Q: The target is a DUF1579 domain-containing protein: MKTTLRMLSGTLLGLAAMAGTIEAQEAAKPTAEHREMAKEVGVWDAEVKVWTQGPDGPPETSKGVEEITLMPGGLWILSKFEGEMAGHSFTGRGISGYDPDKKKFIDVWVDSTDPHMMILEGDYDQAAKTLTSFGKSTDPRTGKPYDVKTVTVLKGDDEREFTFLLKNDETQGEYLKILQMTYRRRAK

The starting design is a 64-residue minibinder: MMTYGEAWQEALDLAPDPDEVYDRLDDRMEEFEENPPPGVTDRSIPWLSAFPKVMLPVYIARRQ

The two are predicted to dock like this:
């Protein structure tokens, strides 16, 4: 019987290569926070409210769809938003994660209307079921930064409320609500 | 009497470029500070100045 297949069992190179791969460093593993983020995976229907008549006036409502997928490895989720904001077409893309060294949730956002990337870092309050994040965006008139706060309230497994607030010198140190999205998970 | 939501919509409809939107809103903000209509508060006036920073890029995309 030719031992061509048994050259696998008798080859020193094959055993060394297998031993090397056994000792290879493992990829980073998801934390509990990454696993909680993975629960956002799915398709969400959004109602988009923009306070076009001021904070005490009625909002203008539009609709959108957000698809959230999990990147291989379990460390990042990817968001695709398609819809309208105050009745105008709006397309966005997000990348969300958790930095275990900073102990912060990370969000990166780009959209069809703004050439400036937005980066947010946030803290999750488990008792309130609320993620509060902070970052900066760019004033389209002046190119100067303004401060951003976002608040995401988890209302069970299938509903989210997202609020976007702005602060700068003109807001007298206060964060002012500009828009809010209510997300409901689409039935499968 | 014009609300600032109406002033925002007017500025969008009439302005040929983004800088003119701000100029129109500036004029209305001065008017509202002097003679605030019902529903305009001290908090509302700073918001009127801030709102276009978020929404103007959305509205401009409509205009091409």
């Amino acid at each position: 019987m030719k031992t061509t297949l048994r050259m696998l069992s008798g080859t020193l190179l094959g055993l060394a290569a297998m031993a090397g791969t056994i000792e290879a460093q493992e990829a980073a593993k998801p934390t509990a926070e990454h696993r909680e983020m993975a629960k956002e995976v799915g398709v969400w229907d959004a109602e988009v409210k923009v306070w076009t008549q001021g904070p005490d006036g009625p909002p203008e409502t539009s609709k959108g769809v957000e698809e959230i997928t999990l990147m291989p490895g379990g460390l990042w989720i990817l968001s695709k938003f398609e819809g309208e904001m105050a009745g105008h077409s709006f397309t966005g893309r997000g990348i969300s994660g958790y930095d275990p060294d900073k102990k912060k949730f990370i969000d990166v956002w780009v959209d069809s209307t703004d050439p400036h990337m937005m980066i947010l870092e946030g803290d999750y309050d488990q008792a309130a079921k609320t993620l509060t994040s902070f970052g900066k965006s760019t004033d389209p008139r002046t190119g100067k930064p303004y401060d951003v706060k976002t608040v995401t309230v988890l209302k069970g497994d299938d509903e989210r409320e997202f609020t976007f607030l702005l602060k700068n010198d003109e807001t007298q140190g206060e964060y002012l609500k500009i828009l809010q999205m209510t997300y409901r998970r689409r039935a499968k | 009497m014009m609300t600032y939501g109406e002033a925002w919509q007017e500025a969008l409809d009439l302005a040929p470029d983004p800088d003119e939107v701000y100029d129109r809103l500036d004029d209305r903000m001065e008017e509202f500070e002097e003679n605030p209509p019902p529903g305009v508060t001290d908090r509302s006036i700073p918001w009127l100045s801030a709102f276009p920073k978020v929404m103007l890029p959305v509205y401009i995309a409509r205009r091409q």

What does the site look like?

A: Every structure and binding outcome here is a computed prediction, not a measurement. The target's strands offer a hydrophobic surface, including V50, M85, F90, F164, L166 and I178, with charged D56, D139, R141 and E170 around it. The binder lays helix 3 across this surface, while helix 2 meets target R141.

Q: In what direction, if any, would binder edits F51I and K53G move binding?

A: Sharply downward, in the prediction. At the start, binder F51 rests on target V50 and T52, while binder K53 forms salt bridges with target D139 and E170. The variant cannot be placed reliably. Losing either the ring or the charge could be responsible, and glycine may also loosen helix 3.

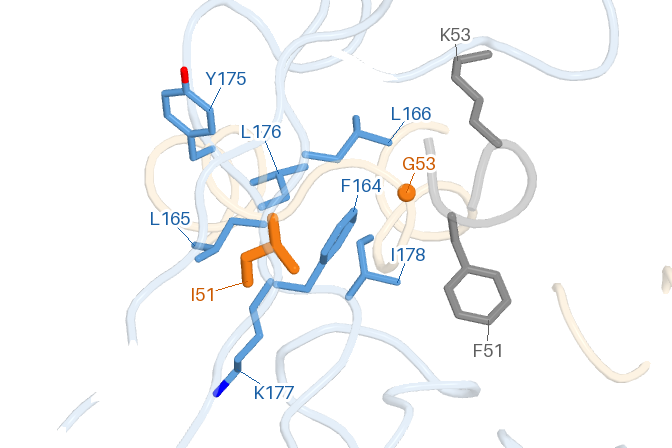
F51I and K53G overlaid on the earlier pose near target F164, L166 and I178, with old side chains gray, new ones orange and target residues blue. These views use one predicted model apiece and draw its polar contacts as dashes; the discussion ignores those that don't recur across predictions.

Q: How would you categorise Y4I with F51Y: affinity-enhancing, reducing or neutral?

A: Strongly affinity-reducing, as modelled. Binder Y4, in helix 1, originally touches target G54, and no dependable pose emerges after the edits. A hydroxyl on binder F51 may sit poorly beside target V50, but this step cannot separate the two changes.

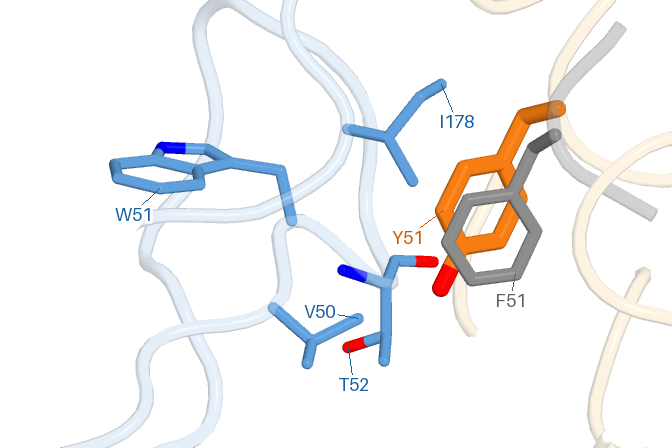
F51Y overlaid on the earlier pose beside target V50, W51, T52 and I178.

Q: Does the binder bind better with M55F and V58L?

A: No, it is predicted to be far worse. In helix 3, M55 lies against target V50 and M85, and binder V58 nestles among target M85, H88, F90 and T113. Both replacements stay hydrophobic, so bulk or shape may be the trouble, though their contacts are uncertain.

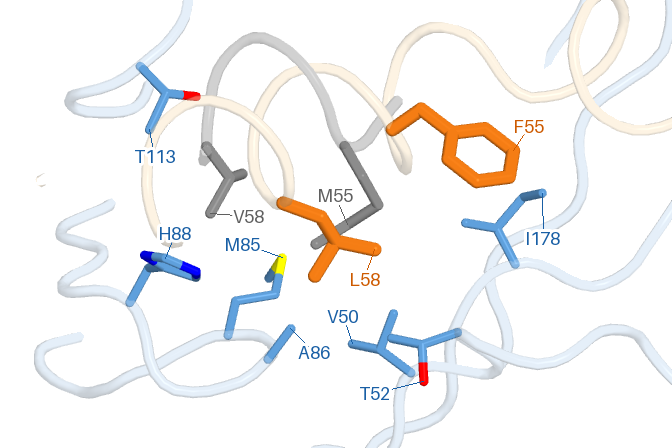
M55F and V58L overlaid on the earlier pose near target V50, M85, H88 and T113.

Q: Gain, loss or no change from E33R with P46A?

A: A predicted gain, making this the current lead. Binder E33, in helix 2, has no lasting target contact, whereas R33 forms a salt bridge with target E170. In helix 3, P46 only grazes the target around T171, while A46 settles against that residue. Elsewhere, binder R43 adds a salt bridge to target E174. Better charge pairing and a more helix-friendly residue could both contribute.

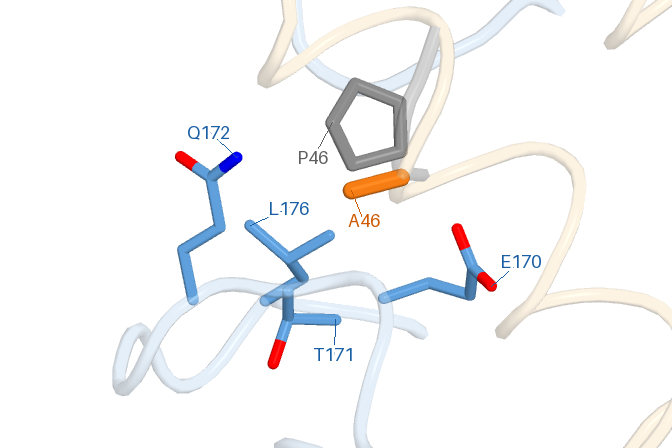
P46A beside target E170, T171, Q172 and L176.

Q: Which way would V54E and V58Y move binding from that lead?

A: Steeply downward, by the computation, with no trustworthy pose. In the lead, binder V54 sits on target F164 and I178, an oily patch where burying a charge is probably costly. Tyrosine at binder position 58 may also crowd target H88, F90 and T113.

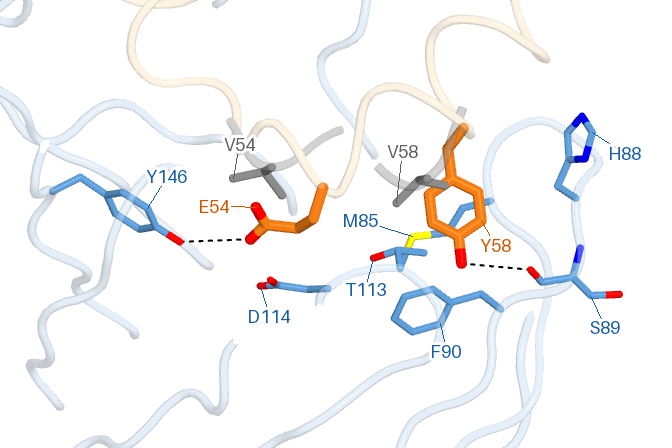
V54E and V58Y with target M85, H88, F90, T113 and Y146.

Q: Where does D26Y fall: enhancing, reducing or neutral?

A: It greatly reduces predicted affinity. Binder D26, in helix 2, forms a salt bridge with target R141, which neutral tyrosine cannot do. The variant's placement is unresolved, but because the edit comes alone, it suggests that a small acidic side chain matters here.

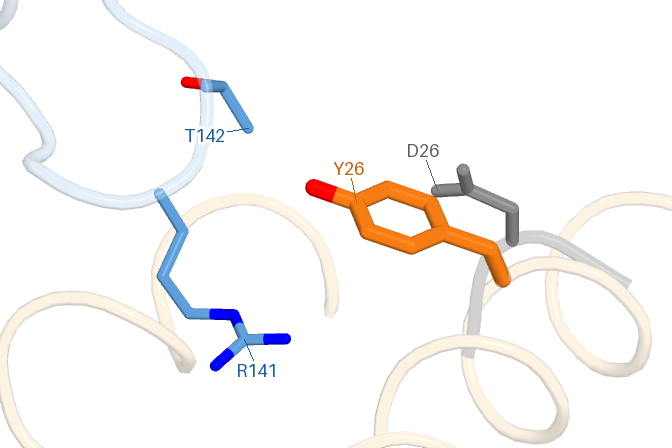
D26Y beside target R141 and T142.

Q: Is binding better with Y22D and A46F?

A: No, it is expected to be much worse. Binder Y22, in helix 2, leans on target R141, and binder A46 on target T171. Neither replacement can be located with confidence. Aspartate might complement the arginine but gives up the ring's broad surface, and phenylalanine may not fit where alanine does.

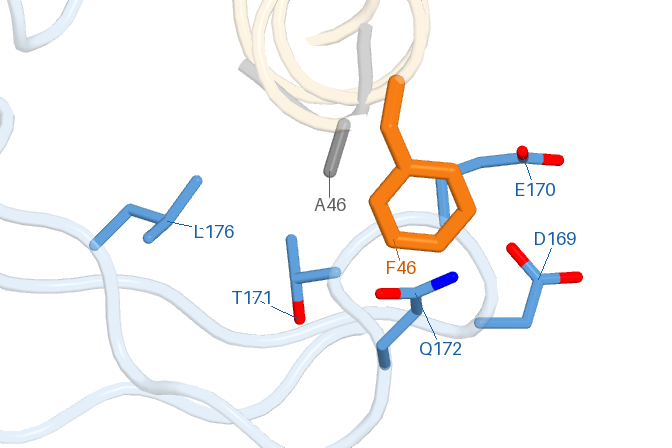
A46F near target E170, T171, Q172 and L176.

Q: Is Y22E with V54Y a gain, a loss or no change?

A: A large predicted loss, leaving the binding arrangement unclear. The binder again loses its ring beside target R141, and tyrosine may be too big for valine's place against target F164 and I178. Either edit could account for it.

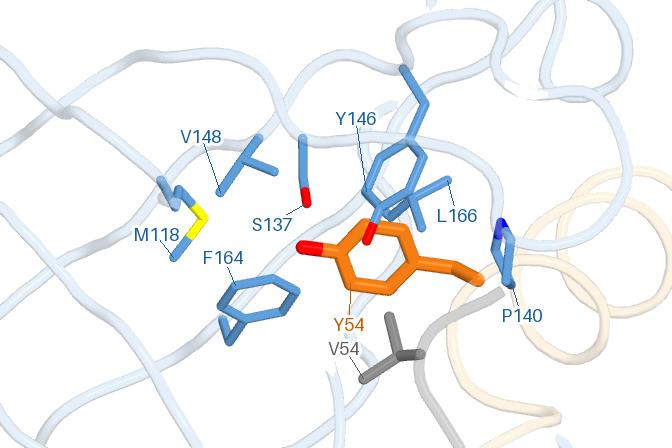
V54Y overlaid on the earlier pose near target P140, Y146, F164 and L166.

Q: In what direction would P16D and S49F take binding?

A: Downward, as computed. Binder P16 lies in a loop with no stable target contact. In the lead's helix 3, S49 hydrogen-bonds to target N168 and touches target E170. The variant has no reliable pose, but phenylalanine cannot make that side-chain bond, and removing proline may relax the loop.

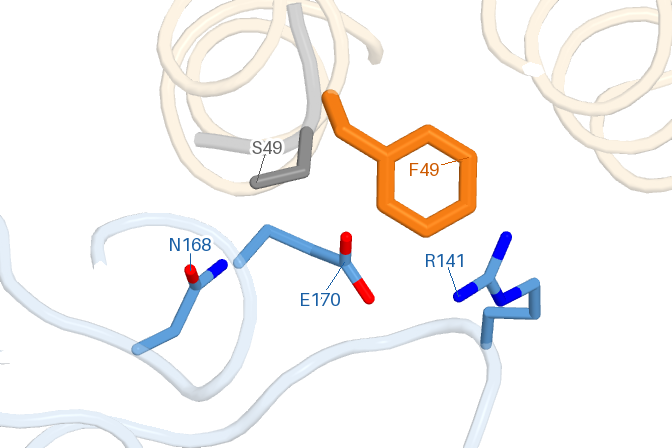
S49F near target R141, N168 and E170.

Q: How would you classify Y4V?

A: Strongly affinity-enhancing in the prediction, so it joins E33R and P46A in the current lead. Binder Y4 presses on target Q53 in the previous lead, while V4 only brushes target Q53 and G54. Meanwhile, binder W47 gains contact with target Q53, and binder F51 with target W51. The smaller residue may let this target loop settle against helix 3. That casts suspicion on F51Y in the earlier pairing with Y4I, although isoleucine is untested alone.

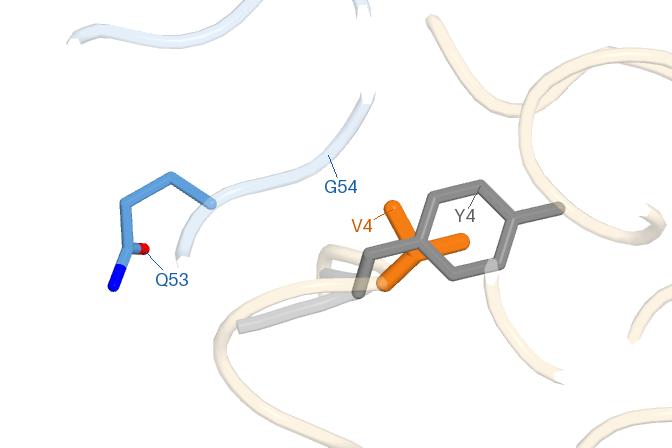
Y4V beside target Q53 and G54.

Q: Does that lead bind better with R33K and F51M?

A: No, worse, as modelled. Binder K33 keeps the salt bridge to target E170, but binder M51 merely skims target V50, W51, T52 and I178, where phenylalanine fits closely. The missing ring is the likelier cause, though the edits are not separated.

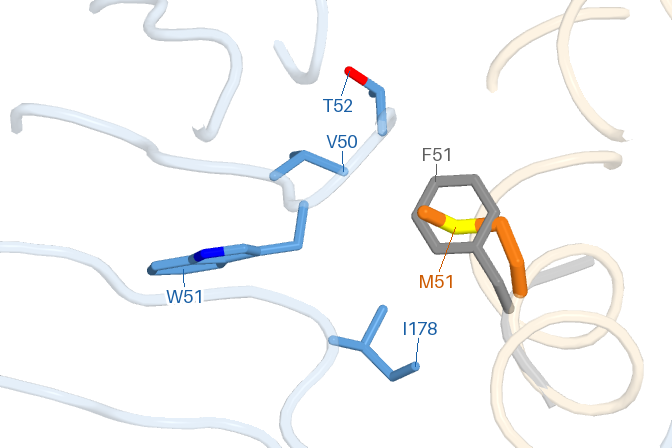
F51M among target V50, W51, T52 and I178.

Q: Gain, loss or no change from R43F and V58S?

A: A heavy computed loss. In helix 3, F43 still touches target P55 and L176 but lacks arginine's salt bridges to target D56 and E174. Binder S58 keeps contact with target T113 and loses target F90. Binder W47 also loses its hydrogen bond to the backbone of target W51. Both charge pairing and hydrophobic contact appear to suffer.

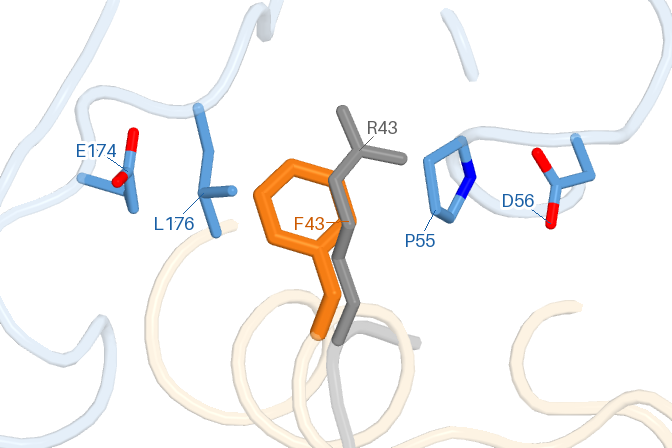
R43F near target P55, D56, E174 and L176.

Q: Which way, if any, would A50V shift binding?

A: Downward, the prediction says. Binder A50, in helix 3, touches target L166, and valine additionally reaches target N168 and L176. Yet binder W47, K53 and Y59 lose contact with target Q53, N168 and A86, respectively. The branched side chain may nudge the helix out of position, so more local contact need not help.

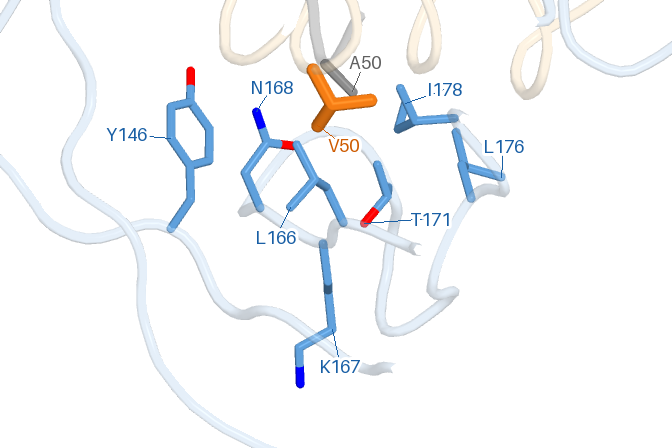
A50V near target L166, N168, L176 and I178.

Q: Is G5V affinity-enhancing, reducing or neutral?

A: Affinity-reducing, as computed. Binder G5, in helix 1, scarcely reaches target T52 and Q53. Valine rests against Q53, but binder W47 loses its own contact there, and binder R43 no longer lies closely against target E174 and L176. Added bulk may interfere with how that loop meets helix 3.

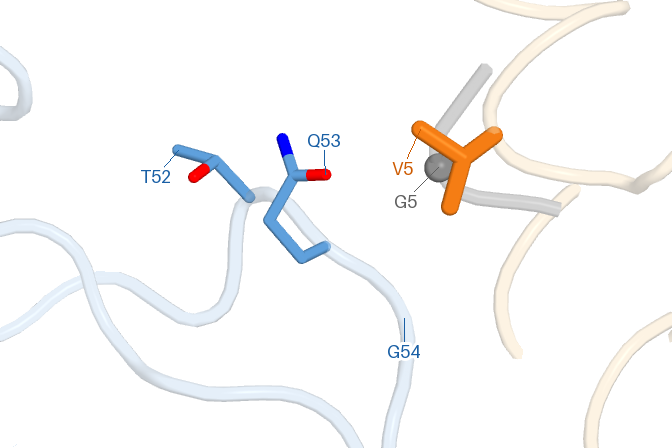
G5V beside target T52, Q53 and G54.

Q: Does the binder do better with G5Y?

A: No, predicted binding is worse than the current lead's. Tyrosine also makes firmer contact than glycine with target Q53, and this time binder F51 loses touch with target W51. Both replacements fit the idea that this target loop needs room.

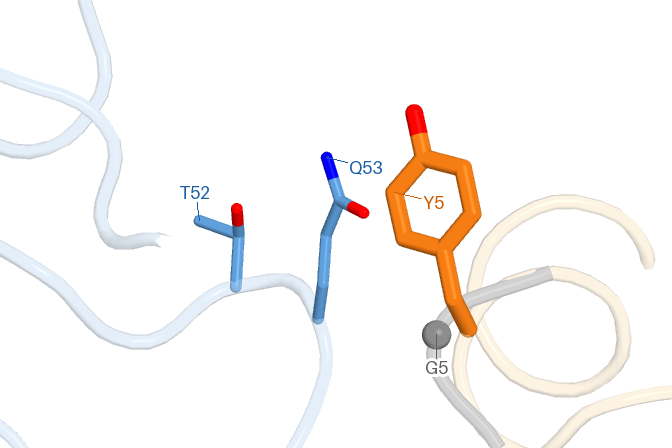
G5Y beside target T52 and Q53.

Q: Which design ranks highest overall?

A: The one carrying Y4V, E33R and P46A, which is predicted to bind far better than the start and has a confidently modelled interface: MMTVGEAWQEALDLAPDPDEVYDRLDDRMEEFRENPPPGVTDRSIAWLSAFPKVMLPVYIARRQ

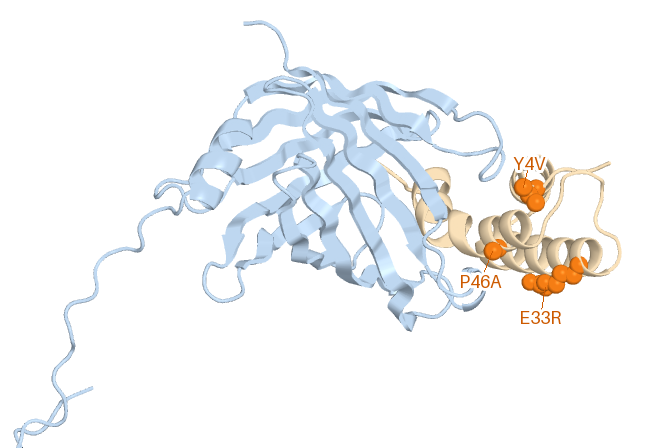
The whole final complex, with the target pale blue, the binder pale orange and side chains that differ from the start as orange spheres.

Q: So what does this target want from a binder?

A: The predictions favor a closely fitted hydrophobic face on helix 3. Aromatic binder W47 and F51 meet the target stretch from V50 to P55, while binder V54, M55 and V58 cover the strands. Variants with bulkier or more polar residues at those last three positions all fare much worse, although each carries two edits.

Around that face, they favor complementary charges: binder D23 and D26 for target R141, binder R33 for target E170, binder R43 for target D56 and E174, and binder K53 for target D139. Binder Y22 adds a ring against target R141, and binder S49 a hydrogen bond to target N168.

They also favor small side chains where space seems tight: valine at binder position 4, glycine at 5, and alanine at 50 and probably 46. The changes to avoid, on these predictions, are enlarging those residues, replacing binder F51 and giving up salt bridges for aromatic bulk.